Reading an antibody interface with a metal-dependent phosphohydrolase

Target, a Desulfovibrionaceae metal-dependent phosphohydrolase or one domain of it: MSGNPWNQTFSGLAFDLLDPLSNMVNIKDIAHALSNQCRFNGHCKRFYSVAEHCVYVSRVVPKPMRYLALLHDAAETYTNDITRPLKSLLPDFRDVESRIWEVVAHRLNLPREIPEEIHVADQRLLATESEYLMAPAPRPWMVGVEPYDLREIGLRHPGQFGLLPRDAHRMFLERFAELSILEDRS

Starting antibody Fv: VH: EVKLVESGGGLVQPGGSLKLSCATSGFTFSKYAMYWVRQNSEKRLEWVAFILYDGSRKFYADIVKGRFTISRDNAKNTLYLQMSRLKSEDTAMYYCTRDAKSSDDEPRIGFYFGDWGQGTLVTVSA VL: DIQMTQTTSSLSASLGDRVTISCRASQDVYDMLNWYQQKPDGTVKLLIFYADKLESGVPSRFSGSGSGTDYSLTISNLEQEDIATYFCQQYDILLLTFGGGTKLEIL

The site is mainly a helical stretch of the target, charged around R166, D167, R170, E174 and E178 and more hydrophobic around F176, A177, I181 and L182. D184 follows in a loop, and F10 and K28 lie near the charged end.

Binder residues carry H: (heavy chain) or L: (light chain), numbered sequentially along each chain. Unprefixed residues belong to the target. Each mutant is built on and compared with the parent, the best design so far. All structures and outcomes here are computer predictions, untested by experiment.

1. Does H:K58→Q + L:I93→F favour or disfavour binding? H:K58 in CDR-H2 has no lasting target contact, while L:I93 in CDR-L3 rests against F176 and A177. Result: It favours predicted binding, and this mutant becomes the parent. H:Q58 stays clear of the target, L:F93 touches only A177, and L:D31 stops packing against R166. These contacts do not explain the gain.

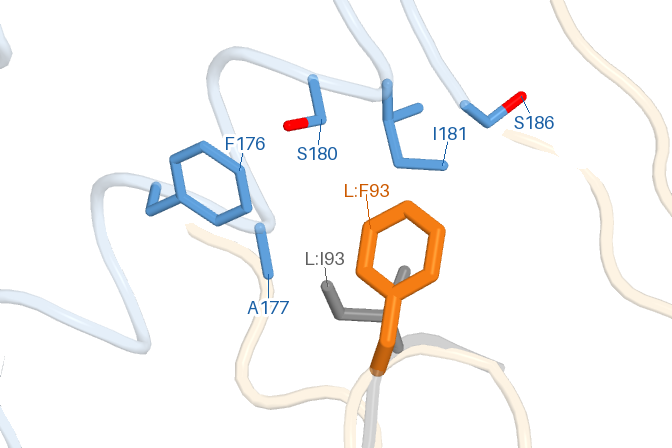
L:I93→F beside F176 and A177, with the old side chain gray, the new one orange and target residues blue. Here and below, any dashes link polar atoms that lie close in one sampled model; the discussion ignores those that don't recur across predictions.

2. Gain, loss or no change from L:Y30→L + L:F93→M? L:Y30 in CDR-L1 lies against F10 and K28, and L:F93 against A177. Result: A predicted loss, so the parent stays. Both replacements keep the same partners. They may fill the space less well than the rings, but the contacts show no cause.

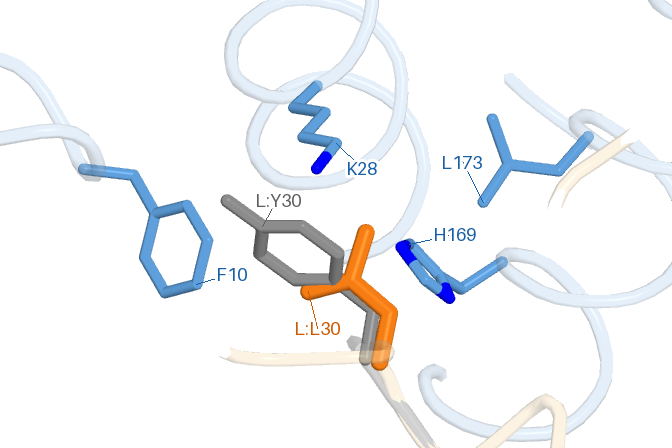
L:Y30→L near F10, K28, H169 and L173.

3. Does H:Y53→N + H:P107→I hurt or help? H:Y53 in CDR-H2 grazes L182, and H:P107 in CDR-H3 grazes E178. Result: It hurts predicted binding and is dropped. H:N53 loses touch with the target, while H:I107 reaches L182. That new contact may not repay the loss of an aromatic ring or of proline's hold on the loop.

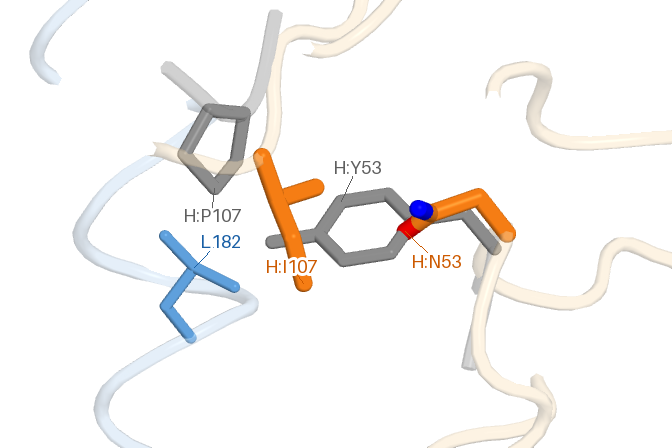
H:P107→I and H:Y53→N near L182.

4. What's the binding verdict on H:L52→F + H:E106→D? H:L52 in CDR-H2 sits against L182, while H:E106 in CDR-H3 only brushes R66 and R175. Result: Unfavourable, with much weaker predicted binding, so the parent stays. The mutant has no reliable placement on the target. Phenylalanine may crowd L182, though the shorter acid could also matter.

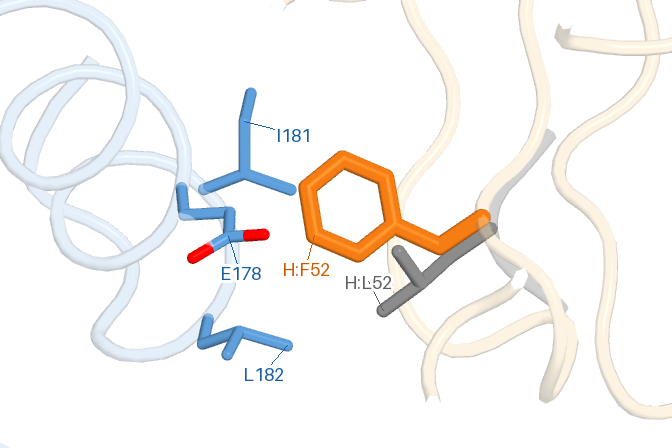
H:L52→F near E178, I181 and L182, with the mutant overlaid on the parent's pose.

5. Is binding favoured or disfavoured by H:F50→Y + H:I109→L + L:D31→N + L:Y50→K? H:F50 touches I181, and H:I109 meets E178 through packing and a backbone hydrogen bond. L:D31 forms a salt bridge with R166. L:Y50 in CDR-L2 lies along R166 and R170, hydrogen bonding to R166 and H169. Result: Predicted binding is strongly disfavoured, and the mutant is dropped. Its binding mode is uncertain. Removing an acid and adding a lysine beside target arginines plausibly causes repulsion, but the heavy-chain mutations may contribute.

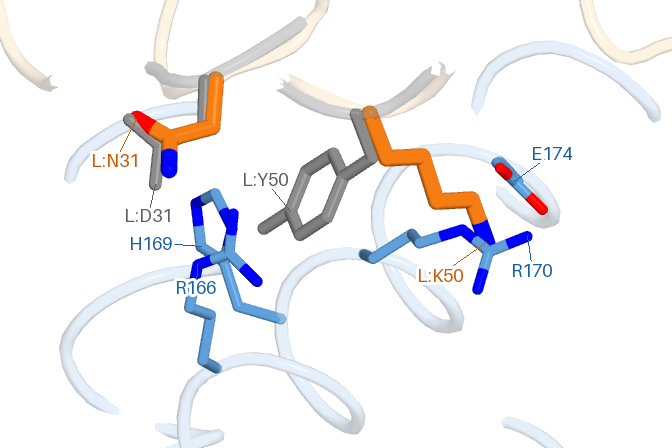
L:Y50→K and L:D31→N near R166, H169 and R170, overlaid on the parent's pose.

6. Does H:K101→F + H:G114→K + L:F93→I + L:L95→P bring gain, loss or no change? H:K101 in CDR-H3 pairs with E174 but sits near the like-charged R170. L:F93 touches A177, while H:G114 and L:L95 have no regular target partner. Result: A large predicted loss, leaving the parent in place. No dependable pose emerges. Phenylalanine cannot keep the salt bridge, and replacing a glycine or introducing a proline may reshape the loops.

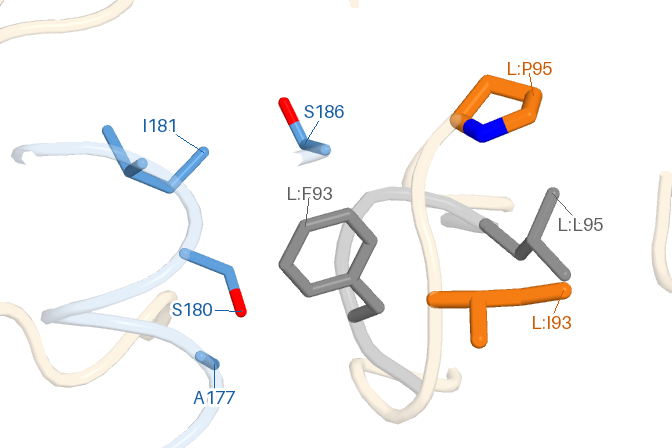
L:F93→I and L:L95→P near A177, S180 and I181.

7. Is binding hurt or helped by H:Y53→W + L:V29→G + L:Y30→D + L:Y91→S? H:Y53 grazes L182, L:V29 stays off the target, L:Y30 contacts F10 and K28, and L:Y91 brushes E174. Result: Predicted binding is helped, and all these mutations enter the parent. H:W53 settles against L182, and L:D30 forms a salt bridge with K28 while touching H169 and L173. L:G29 skims K28, and L:S91 has no steady partner. Elsewhere, H:R108 pairs with E174 but nears R175, H:K101 leaves R170, and L:Y50 loses its hydrogen bonds to R166. Better charge pairing and fuller cover of L182 are likely contributors, though no mutation is isolated.

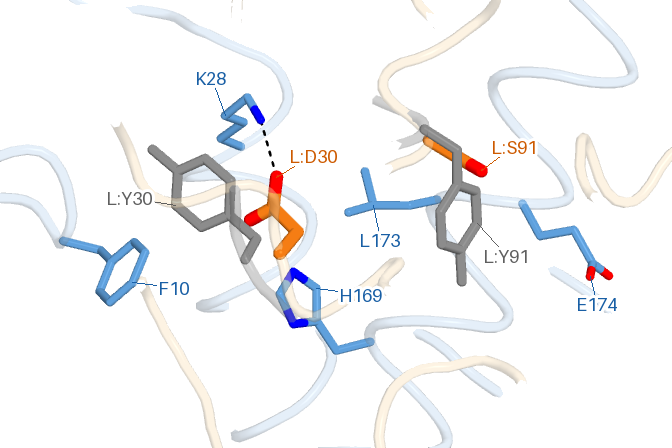
L:Y30→D and L:Y91→S near K28, H169, L173 and E174.

8. What's the verdict on H:K101→Q + L:L94→I? H:K101 lies against E174 in a salt bridge, and L:L94 in CDR-L3 touches I181. Result: Unfavourable, with weaker predicted binding, so the parent stays. Neutral H:Q101 only brushes E174, L:I94 slips off I181, and H:R108 stops packing against E178. Both the lysine's charge and the leucine's reach may matter.

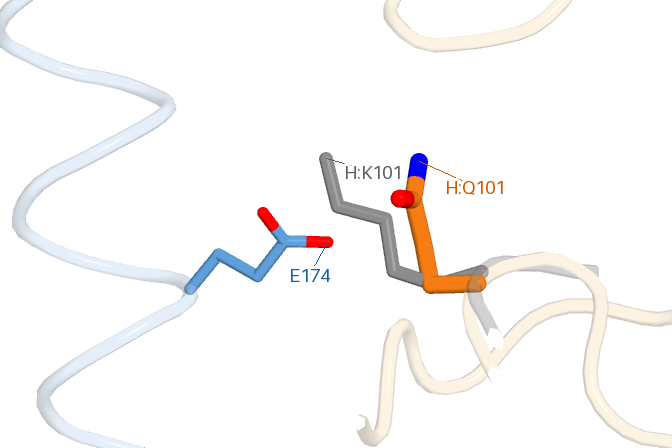
H:K101→Q beside E174.

9. Does H:R57→K + L:Y50→F favour or disfavour binding? H:R57 in CDR-H2 lies against I181 and D184, hydrogen bonding to the backbone of the first and forming a salt bridge with the second. L:Y50 now contacts R170 and E174, with a hydrogen bond to each. Result: It favours predicted binding and becomes the parent. H:K57 keeps the salt bridge and touches I181 and L182, without the backbone bond. L:F50 keeps its packing and its own backbone's bond to R170, but loses the bond to E174. New contacts join H:I109 to L182, L:D31 to R170 and L:F93 to F176, while H:R108 loses its E174 bridge and L:F93 leaves I181. Improved packing may outweigh the lost polar contacts.

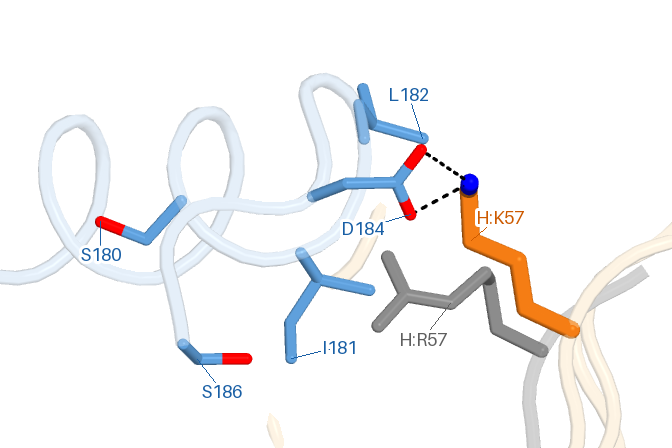
H:R57→K beside I181, L182 and D184.

10. Gain, loss or no change from H:S102→G + L:D30→Y? H:S102 in CDR-H3 has no lasting target contact, while L:D30 pairs with K28 and touches H169 and L173. Result: A predicted loss, and the mutant is dropped. L:Y30 reaches F10, K28, H169 and L173 but cannot form the salt bridge, and H:I109 leaves L182. Charge seems more useful here than bulk, although glycine may also loosen CDR-H3.

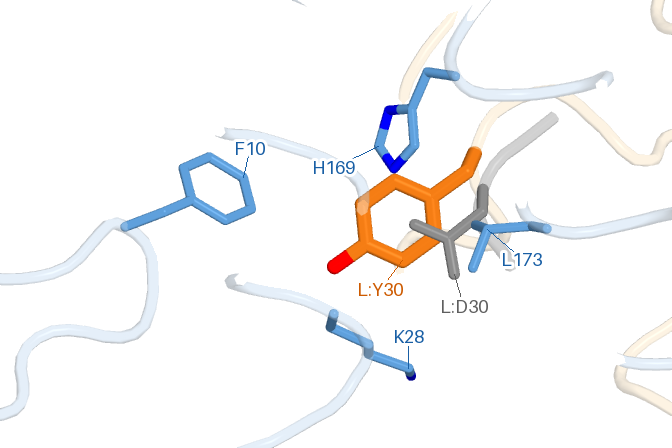
L:D30→Y among F10, K28, H169 and L173.

11. Does H:F111→Y + L:D31→Y hurt or help? H:F111 in CDR-H3 covers A177, E178 and I181, while L:D31 pairs with R166 and touches R170. Result: It greatly hurts predicted binding, so the parent stays. H:Y111 gains a hydrogen bond to the A177 backbone but loses E178. L:Y31 lies against both arginines without balancing their charge. The new bond probably cannot repay the lost salt bridge and packing.

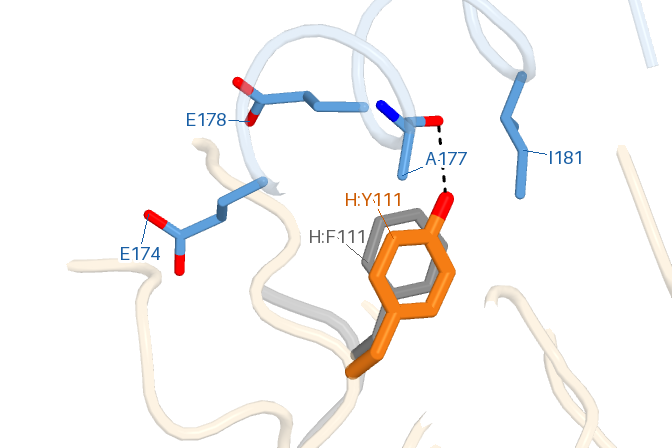
H:F111→Y beside A177, E178 and I181.

12. What's the binding verdict on H:W53→H + L:D30→Y + L:F50→Y + L:F93→I? H:W53 covers L182, L:D30 pairs with K28, and L:F50 contacts R170 and E174. L:F93 now spans F176, A177, S180 and S186. Result: Unfavourable, with weaker predicted binding, and the mutant is dropped. H:H53 only grazes L182, L:Y30 loses K28, L:Y50 lacks the backbone bond to R170, and L:I93 keeps only A177. H:L52 and H:K57 trade L182 for added contact with I181, and the D184 salt bridge breaks. The cost is probably spread across the interface.

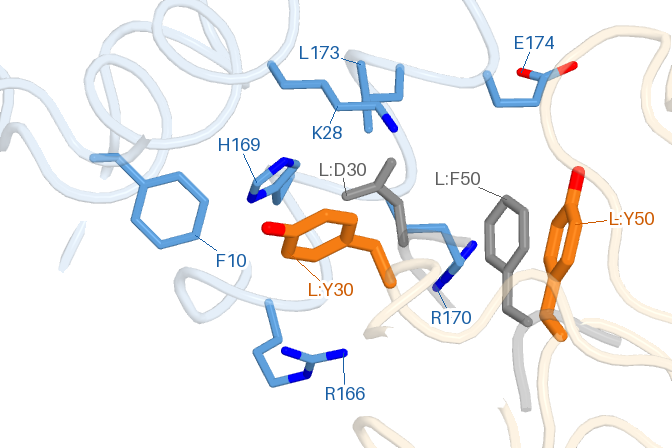
L:D30→Y and L:F50→Y near K28, H169, R170, L173 and E174.

13. Is binding favoured or disfavoured by H:F111→P + L:D52→S? H:F111 covers A177, E178 and I181, and L:D52 in CDR-L2 forms salt bridges with R166 and R170. Result: Predicted binding is strongly disfavoured, so the parent stays. The mutant cannot be placed with confidence. Proline lacks the ring's broad surface and serine lacks the charge, so either could be responsible.

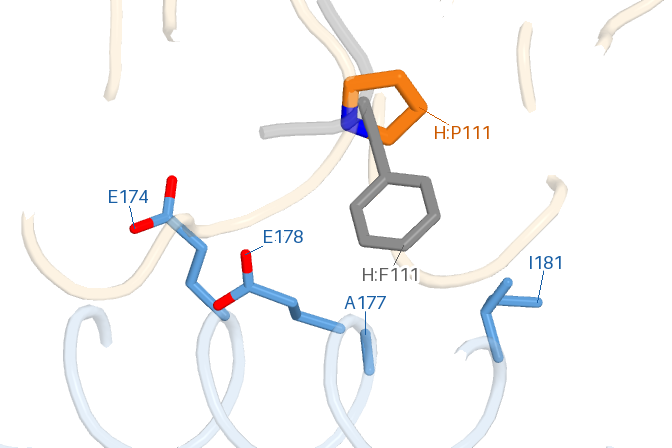
H:F111→P near A177, E178 and I181, overlaid on the parent's pose.

14. Does H:K57→E + L:D31→N bring gain, loss or no change? H:K57 pairs with D184 and touches I181 and L182, while L:D31 pairs with R166 and touches R170. Result: A large predicted loss, and the mutant is dropped. No trustworthy pose is found. Glutamate would likely repel D184, and asparagine cannot keep the salt bridge to R166.

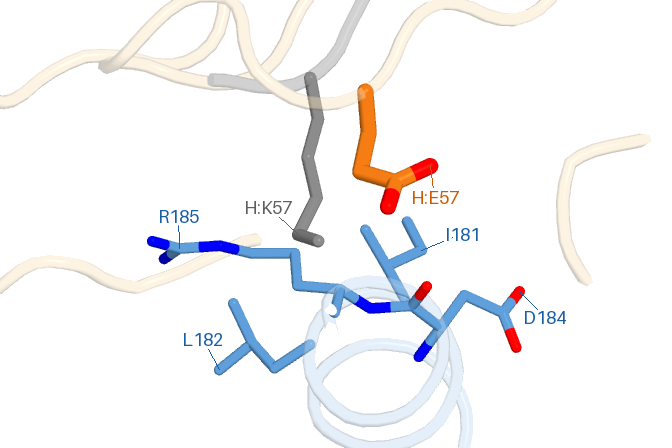
H:K57→E near I181, L182 and D184.

The best design is mutant 9, which carries H:Y53→W + H:R57→K + H:K58→Q + L:V29→G + L:Y30→D + L:Y50→F + L:Y91→S + L:I93→F. It has a confidently modelled interface and far better predicted binding than the start.

Final sequence: VH: EVKLVESGGGLVQPGGSLKLSCATSGFTFSKYAMYWVRQNSEKRLEWVAFILWDGSKQFYADIVKGRFTISRDNAKNTLYLQMSRLKSEDTAMYYCTRDAKSSDDEPRIGFYFGDWGQGTLVTVSA VL: DIQMTQTTSSLSASLGDRVTISCRASQDGDDMLNWYQQKPDGTVKLLIFFADKLESGVPSRFSGSGSGTDYSLTISNLEQEDIATYFCQQSDFLLLTFGGGTKLEIL

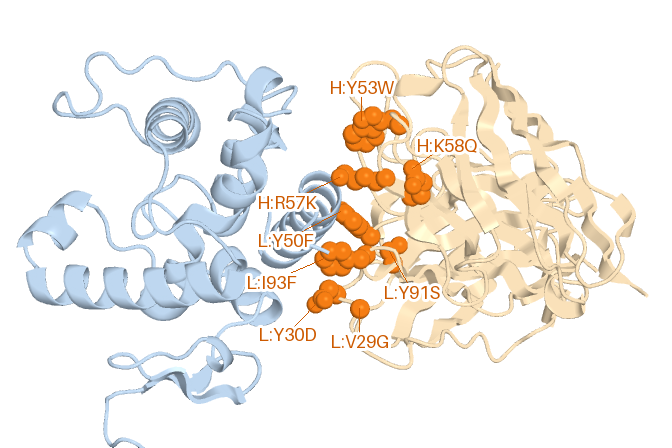
The whole final complex, with the target pale blue, the binder pale orange and side chains that differ from the start as orange spheres.

Because mutations always come in groups, single-position preferences are inferences. The predictions favour matching the target's charges: aspartates at L:30, L:31 and L:52 facing K28, R166 and R170, and lysines at H:101 and H:57 facing E174 and D184. In the best design, H:R108 also pairs with E178 and L:K53 with D167.

They also favour hydrophobic cover along the helix: aromatic rings at H:53, H:111 and L:93, leucines at H:52 and L:94, and H:I109 and H:F59, together spanning F176, A177, I181 and L182. An uncharged ring at L:50 suits R170 and E174. The predictions argue against neutralising or reversing the paired charges, placing more positive charge beside R166 and R170, shrinking the rings, or adding bulk at H:52.